Client: The site I want to bind offers a strand whose backbone needs hydrogen-bond partners, with greasy side chains and polar loops close by. How does a minibinder satisfy such a mixture? The target is the DUF4476 domain-containing protein from Porphyromonas macacae.

Target sequence: MKRIILLCTLVVSAAVHLGAQNRISGLSVFSNRQPIIVFINDVQVCEPTLSCFIANLENDSYRVRVMALSSGRNGMFSPVFESFVFYSGFGVKQIDVTPYIPHENIPNPPYEPPYPPNRGGGYDTGWQNSRGYRLQPMPAETYANLKNKIAECTFESDYERAFDLMVPAYGITASQFRELLSMPSFDDRRKVIARHLVPQIIDIENCNLSKVCDFSSTEKEIHKQLKAELESRKNRNR

Starting minibinder: MIVEYKNIRLEVEPIEDDPNKVKVIAYTLDEDGNVLSSKEMEVEDNPELSEYKDDGELSLAFRVDIDGISIVFQAKLEE

Consultant: All the structures and binding outcomes here are computed by a model, and none is measured. In the starting complex, the binder's sixth strand runs alongside the target's: binder Ser70 pairs its backbone with target Ser51 and Phe53, and binder Val72 with target Phe53 and Ala55. The binder's first strand and its helix add side-chain contacts. Each step is compared with the working design, meaning the best one so far.

Client: What does Glu78Phe do, in the binder's C-terminal tail?

Consultant: Predicted binding is essentially unchanged. The glutamate rests against target Arg3, whereas the phenylalanine only grazes target Lys2 and Arg3 in a shifted pose. An acid is the more natural partner for those basic residues, but this contact seems to count for little. Glu78 stays.

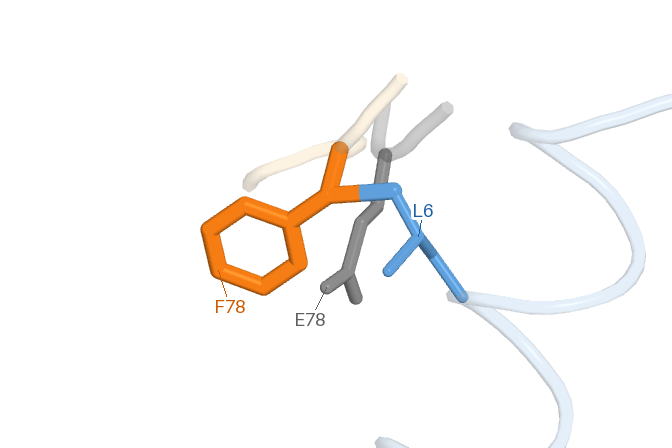
Glu78Phe near target Leu6, with the old binder laid onto the new pose; in the close-ups the old side chain is gray, the new one orange and the target's residues blue. Only one of the repeated predictions is pictured each time, with dashes for its possible hydrogen bonds; some don't hold up in repeat predictions, and the text doesn't count them.

Client: How about Glu4Gln in the first strand, together with Ser70Val and Lys76Val in the sixth?

Consultant: Together they are predicted to impair binding severely, and the model cannot place the binder reliably. Glu4 only brushes target Ile24 and Phe53, and Lys76 is similarly marginal at target Arg3 and Leu7. Ser70 is more involved, touching target Thr49 and Cys52 as well as pairing backbones. That makes it a suspect, but the three effects cannot be separated, and none of the substitutions is kept.

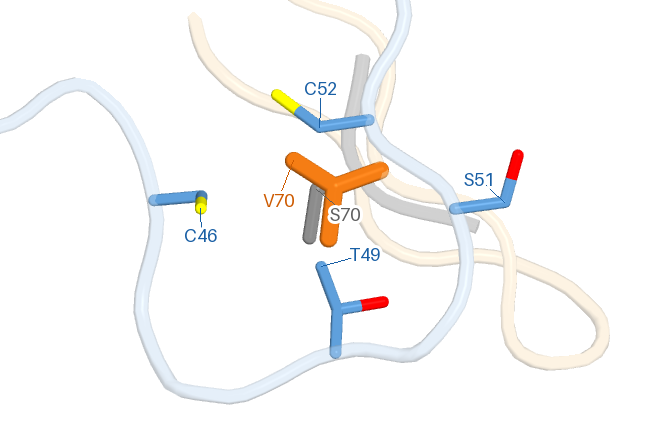
Ser70Val, with target Cys46, Thr49, Ser51 and Cys52.

Client: And Ser70Met alone?

Consultant: Predicted binding is reduced, with no trustworthy arrangement of the complex. Methionine has the same backbone groups for pairing with target Ser51 and Phe53, so the difference presumably lies in how its flexible, nonpolar side chain settles near target Thr49 and Cys52. The serine remains.

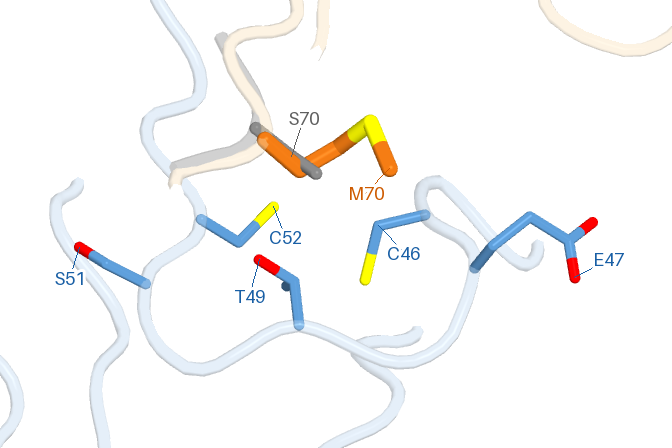
Ser70Met laid onto the earlier pose, with target Cys46, Glu47, Thr49, Ser51 and Cys52.

Client: What happens next door, with Ile69Phe?

Consultant: It is predicted to diminish binding. Binder Ile69 lies against target Ser51 at the start of the sixth strand, and with phenylalanine there the binder's placement becomes uncertain. Isoleucine's branched shape favors a strand, and a broad ring may fit this spot less well. The working design keeps Ile69.

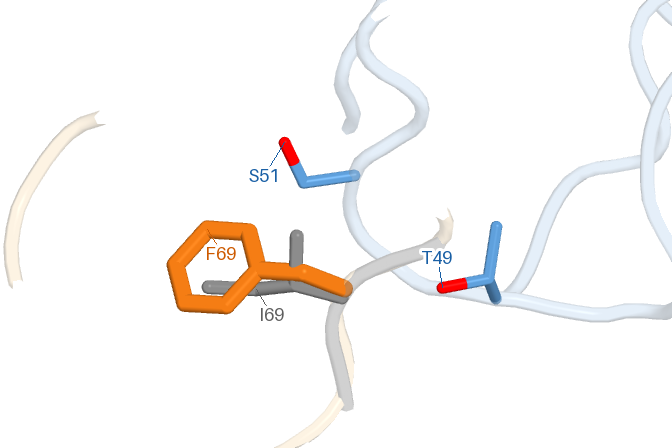
Ile69Phe, with target Thr49 and Ser51.

Client: What about Val3Trp, in the first strand?

Consultant: Predicted binding is sharply reduced. Binder Val3 makes a compact hydrophobic contact with target Phe53, while the tryptophan variant yields no dependable complex. I infer that the indole is too bulky for the space beside that ring, so the valine is retained.

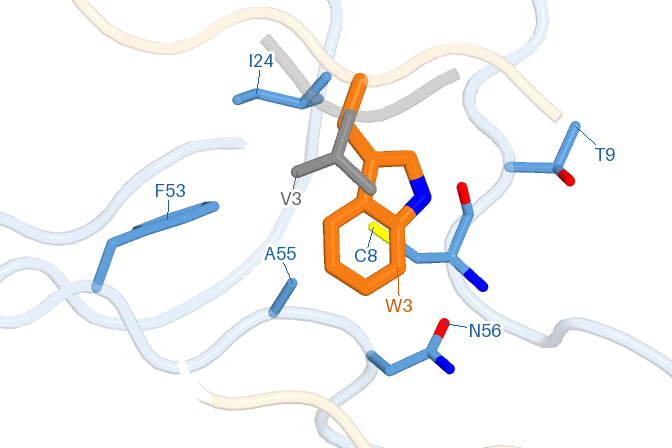
Val3Trp laid onto the earlier pose, with target Cys8, Thr9, Ile24, Phe53, Ala55 and Asn56.

Client: And Ile71Leu, in the sixth strand?

Consultant: This one is predicted to impair binding greatly. Binder Ile71 also leans on target Phe53, and with leucine the model finds no convincing way to dock the binder. The two are isomers, so shape is the likely issue: isoleucine branches nearer the backbone, which may both steady the strand and fit the ring better. Ile71 is left in place.

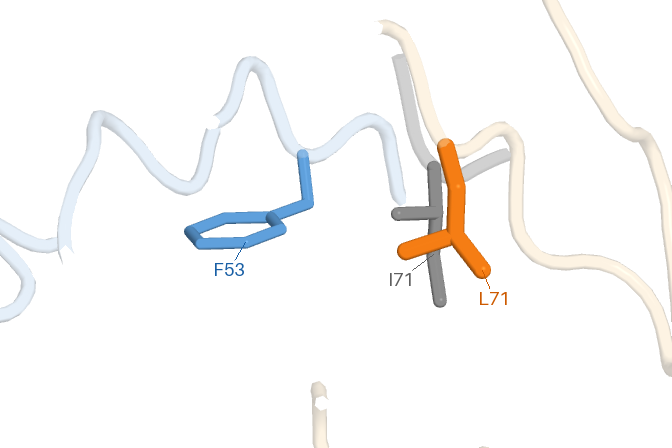
Ile71Leu, with target Phe53.

Client: How does Ser70Tyr fare?

Consultant: Predicted binding is about the same. The tyrosine preserves the backbone pairing and the contacts with target Thr49 and Cys52, and it reaches on to target Cys46 and Glu47. The pose shifts, and binder Arg63 forms a salt bridge with that glutamate. These additions bring no net gain, so Ser70 stays. Since a tyrosine fits, size alone cannot explain the methionine result.

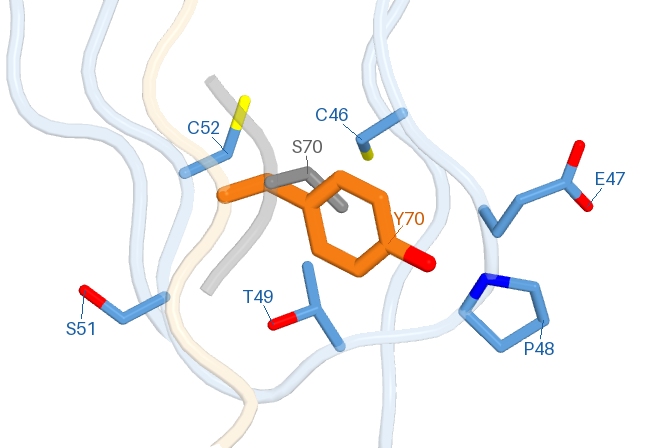
Ser70Tyr, with target Cys46, Glu47, Pro48, Thr49, Ser51 and Cys52.

Client: What of Tyr5Glu in the first strand, Glu51Tyr in the helix and Ala75Val in the sixth strand, all at once?

Consultant: The trio is predicted to diminish binding drastically, leaving the complex poorly defined. Binder Tyr5 hydrogen-bonds to target Ser28 and Ser51 and lies against target Phe53. Binder Glu51 has no lasting contact, and Ala75 merely skims target Ile4. Putting a charge in place of the tyrosine ring is a plausible cause, though this step does not isolate it. All three are dropped.

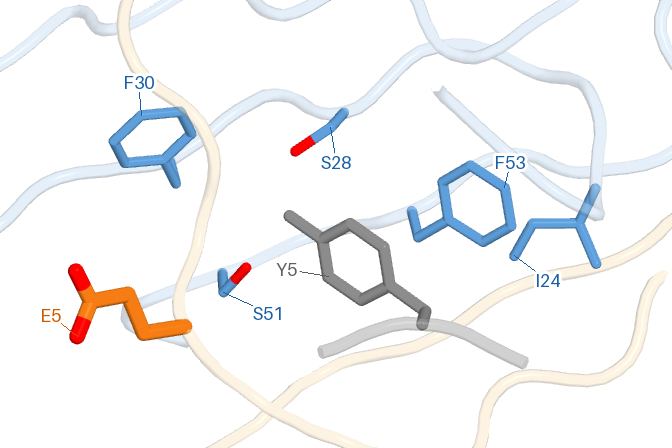
Tyr5Glu laid onto the earlier pose, with target Ile24, Ser28, Phe30, Ser51 and Phe53.

Client: Does Arg63Lys, in the fifth strand, change anything?

Consultant: Yes, predicted binding is much reduced. Binder Arg63 sits against target Cys46, and the lysine version has no reliable bound position. Both are positive, so the arginine's reach or flat guanidinium group may matter, although that modest contact does not explain so large a loss. The arginine stays.

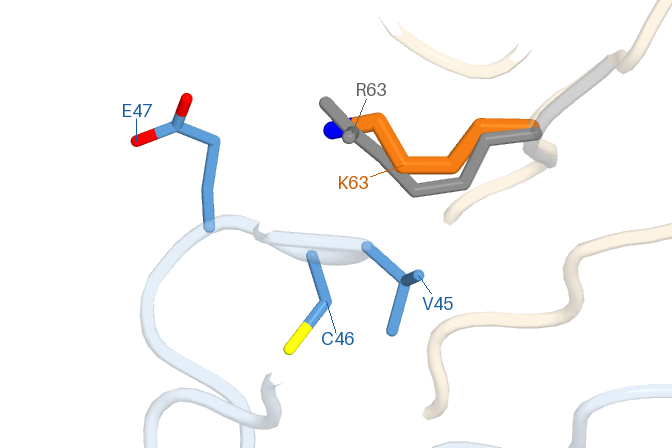
Arg63Lys laid onto the earlier pose, with target Val45, Cys46 and Glu47.

Client: What if Leu49Tyr in the helix comes with Ile66Ala and Ala75Pro, in the fifth and sixth strands?

Consultant: The combination is predicted to impair binding heavily, and the docking is again unresolved. Binder Leu49 makes a hydrophobic contact with target Val45, which a tyrosine might crowd. Ile66 has no steady contact with the target but could support the binder's fold. Ala75 hardly meets the target, yet proline there removes a backbone NH from a strand. Any of these could be responsible, and none is carried forward.

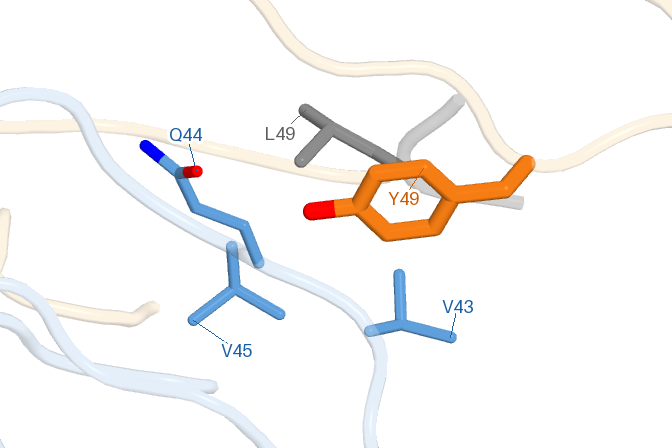
Leu49Tyr laid onto the earlier pose, with target Val43, Gln44 and Val45.

Client: What does Gly68Asp do, in the loop before the sixth strand?

Consultant: It is predicted to improve binding. The glycine hydrogen-bonds through backbone to target Thr49 and Leu50. The aspartate keeps those links, adds backbone pairing with target Ser51 and rests against target Leu50. The pose shifts, and binder Ser70 loses its contact with target Cys52. No salt bridge appears, so the benefit may come from a less flexible loop that is better set for pairing. Asp68 joins the working design.

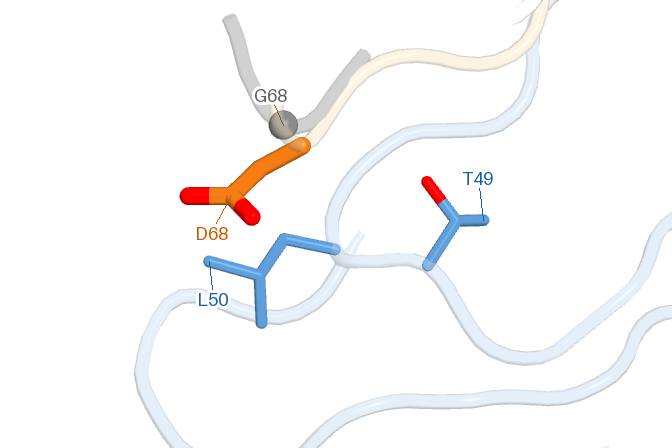
Gly68Asp, with target Thr49 and Leu50.

Client: And Glu48Lys and Lys53Phe in the helix, along with Gln74Lys in the sixth strand?

Consultant: As a set, they are predicted to boost binding. Position 48 only grazes target Val43 before and after, as position 74 does target Asn56. Binder Lys53 has no steady partner, but its phenylalanine replacement settles onto target Leu57, a good hydrophobic match. In the shifted pose, binder Val12 meets target Leu6, binder Val22 meets target Ile4, and binder Tyr52 hydrogen-bonds to target Asn41. The new ring is an appealing explanation, but the credit belongs to the group, and all three are kept.

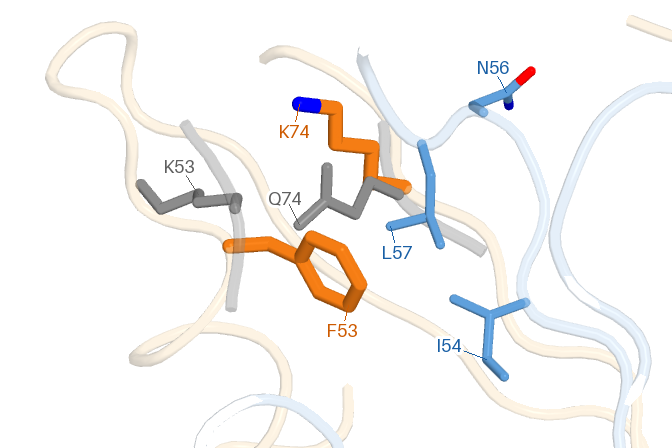
Gln74Lys and Lys53Phe, with target Ile54, Asn56 and Leu57.

Client: What does Asp68Gly do in this background?

Consultant: Predicted binding is greatly reduced. The glycine retains backbone bonds to target Thr49 and Ser51 but loses both the pairing and the side-chain contact with target Leu50. Binder Lys6 gains a hydrogen bond to target Ser51 and binder Ser70 touches target Cys52 again, evidently without compensating. Aspartate is thus favored over glycine in both backgrounds, and it stays.

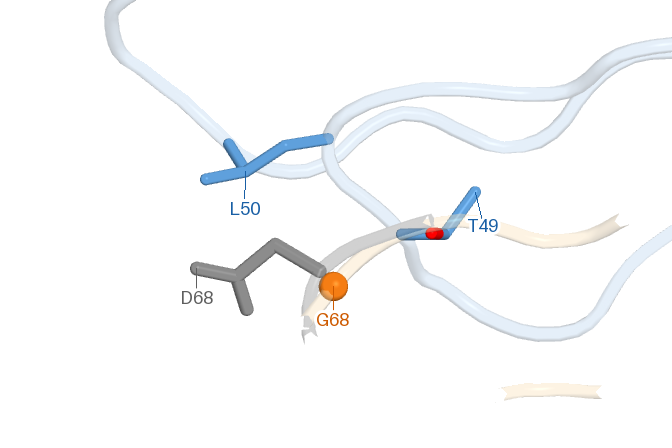
Asp68Gly, with target Thr49 and Leu50.

Client: How about Tyr5Ala by itself?

Consultant: It is predicted to diminish binding severely, with no well-defined complex. In the working design, binder Tyr5 hydrogen-bonds to target Ser28 and lies against both that serine and target Phe53. A methyl group can supply neither the hydrogen bond nor the broad surface. This suggests that losing the tyrosine could also account for the earlier result with glutamate. Tyr5 is retained.

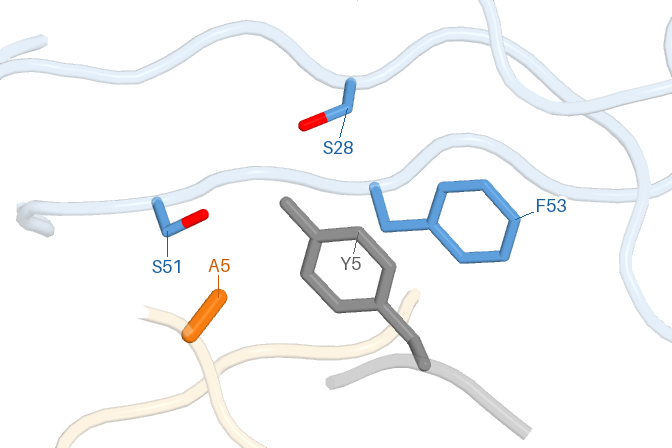
Tyr5Ala laid onto the earlier pose, with target Ser28, Ser51 and Phe53.

Client: And Tyr52Leu, in the helix?

Consultant: Predicted binding is improved. The tyrosine hydrogen-bonds to target Asn41 and touches target Val43. Leucine gives up the polar contact and nestles against target Ile40 and Val43. The pose shifts, and binder Val12, Val22 and Ala75 lose their contacts with target Ile4 or Leu6. An aliphatic side chain seems to suit this hydrophobic patch well enough to outweigh those losses, and Leu52 is adopted.

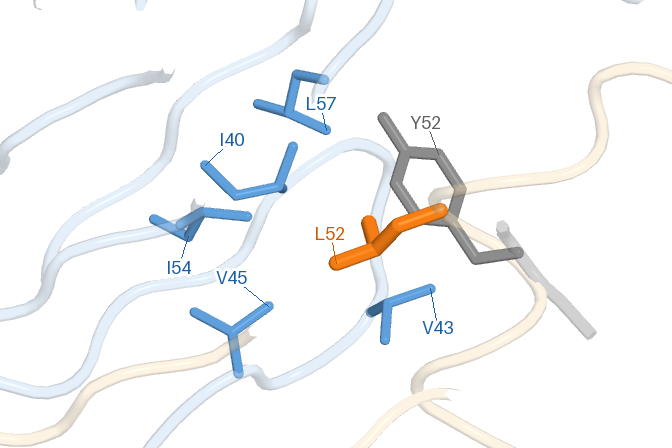
Tyr52Leu, with the old binder laid onto the new pose, beside target Ile40, Val43, Val45, Ile54 and Leu57.

Client: Which design is best overall?

Consultant: The one carrying Glu48Lys, Tyr52Leu, Lys53Phe, Gly68Asp and Gln74Lys. Its predicted binding is far better than the starting design's, and its interface is modelled with confidence. In this complex, binder Lys74 forms a salt bridge with target Glu58, as binder Glu78 does with target Arg3.

Final sequence: MIVEYKNIRLEVEPIEDDPNKVKVIAYTLDEDGNVLSSKEMEVEDNPKLSELFDDGELSLAFRVDIDDISIVFKAKLEE

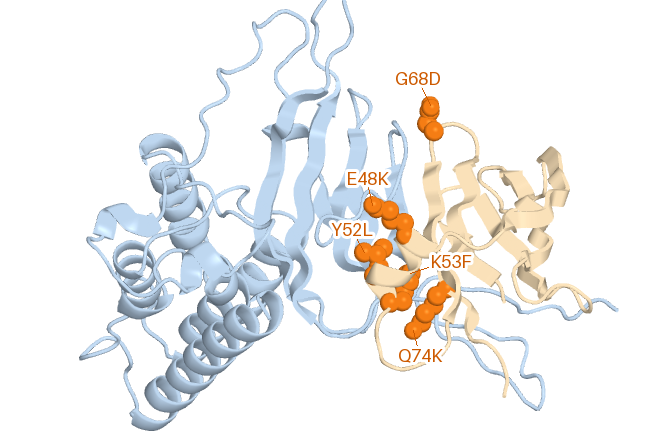
The whole final complex, with the target pale blue, the binder pale orange and the side chains that differ from the start as orange spheres.

Client: So what does this target want from a binder?

Consultant: The predictions favor backbone pairing along the target's Thr49 to Ala55 stretch, supplied by binder Asp68, Ser70 and Val72. Position 68 prefers aspartate to glycine, position 70 accepts serine or tyrosine, and positions 69 and 71 do best with the isoleucines they start with. Around target Phe53, they favor a compact valine at binder position 3 and a tyrosine at 5 that also reaches target Ser28. Beside target Cys46, arginine is preferred at 63.

On the helix, they favor hydrophobic side chains: Leu52 against target Ile40 and Val43 and, less certainly because neither changes alone, Leu49 against target Val45 and binder Phe53 against target Leu57.

The predictions argue against tryptophan at 3, stripping the ring from 5, phenylalanine at 69 and methionine at 70. They also warn against treating similar residues as interchangeable, since leucine at 71 and lysine at 63 are both predicted to cost a great deal of binding.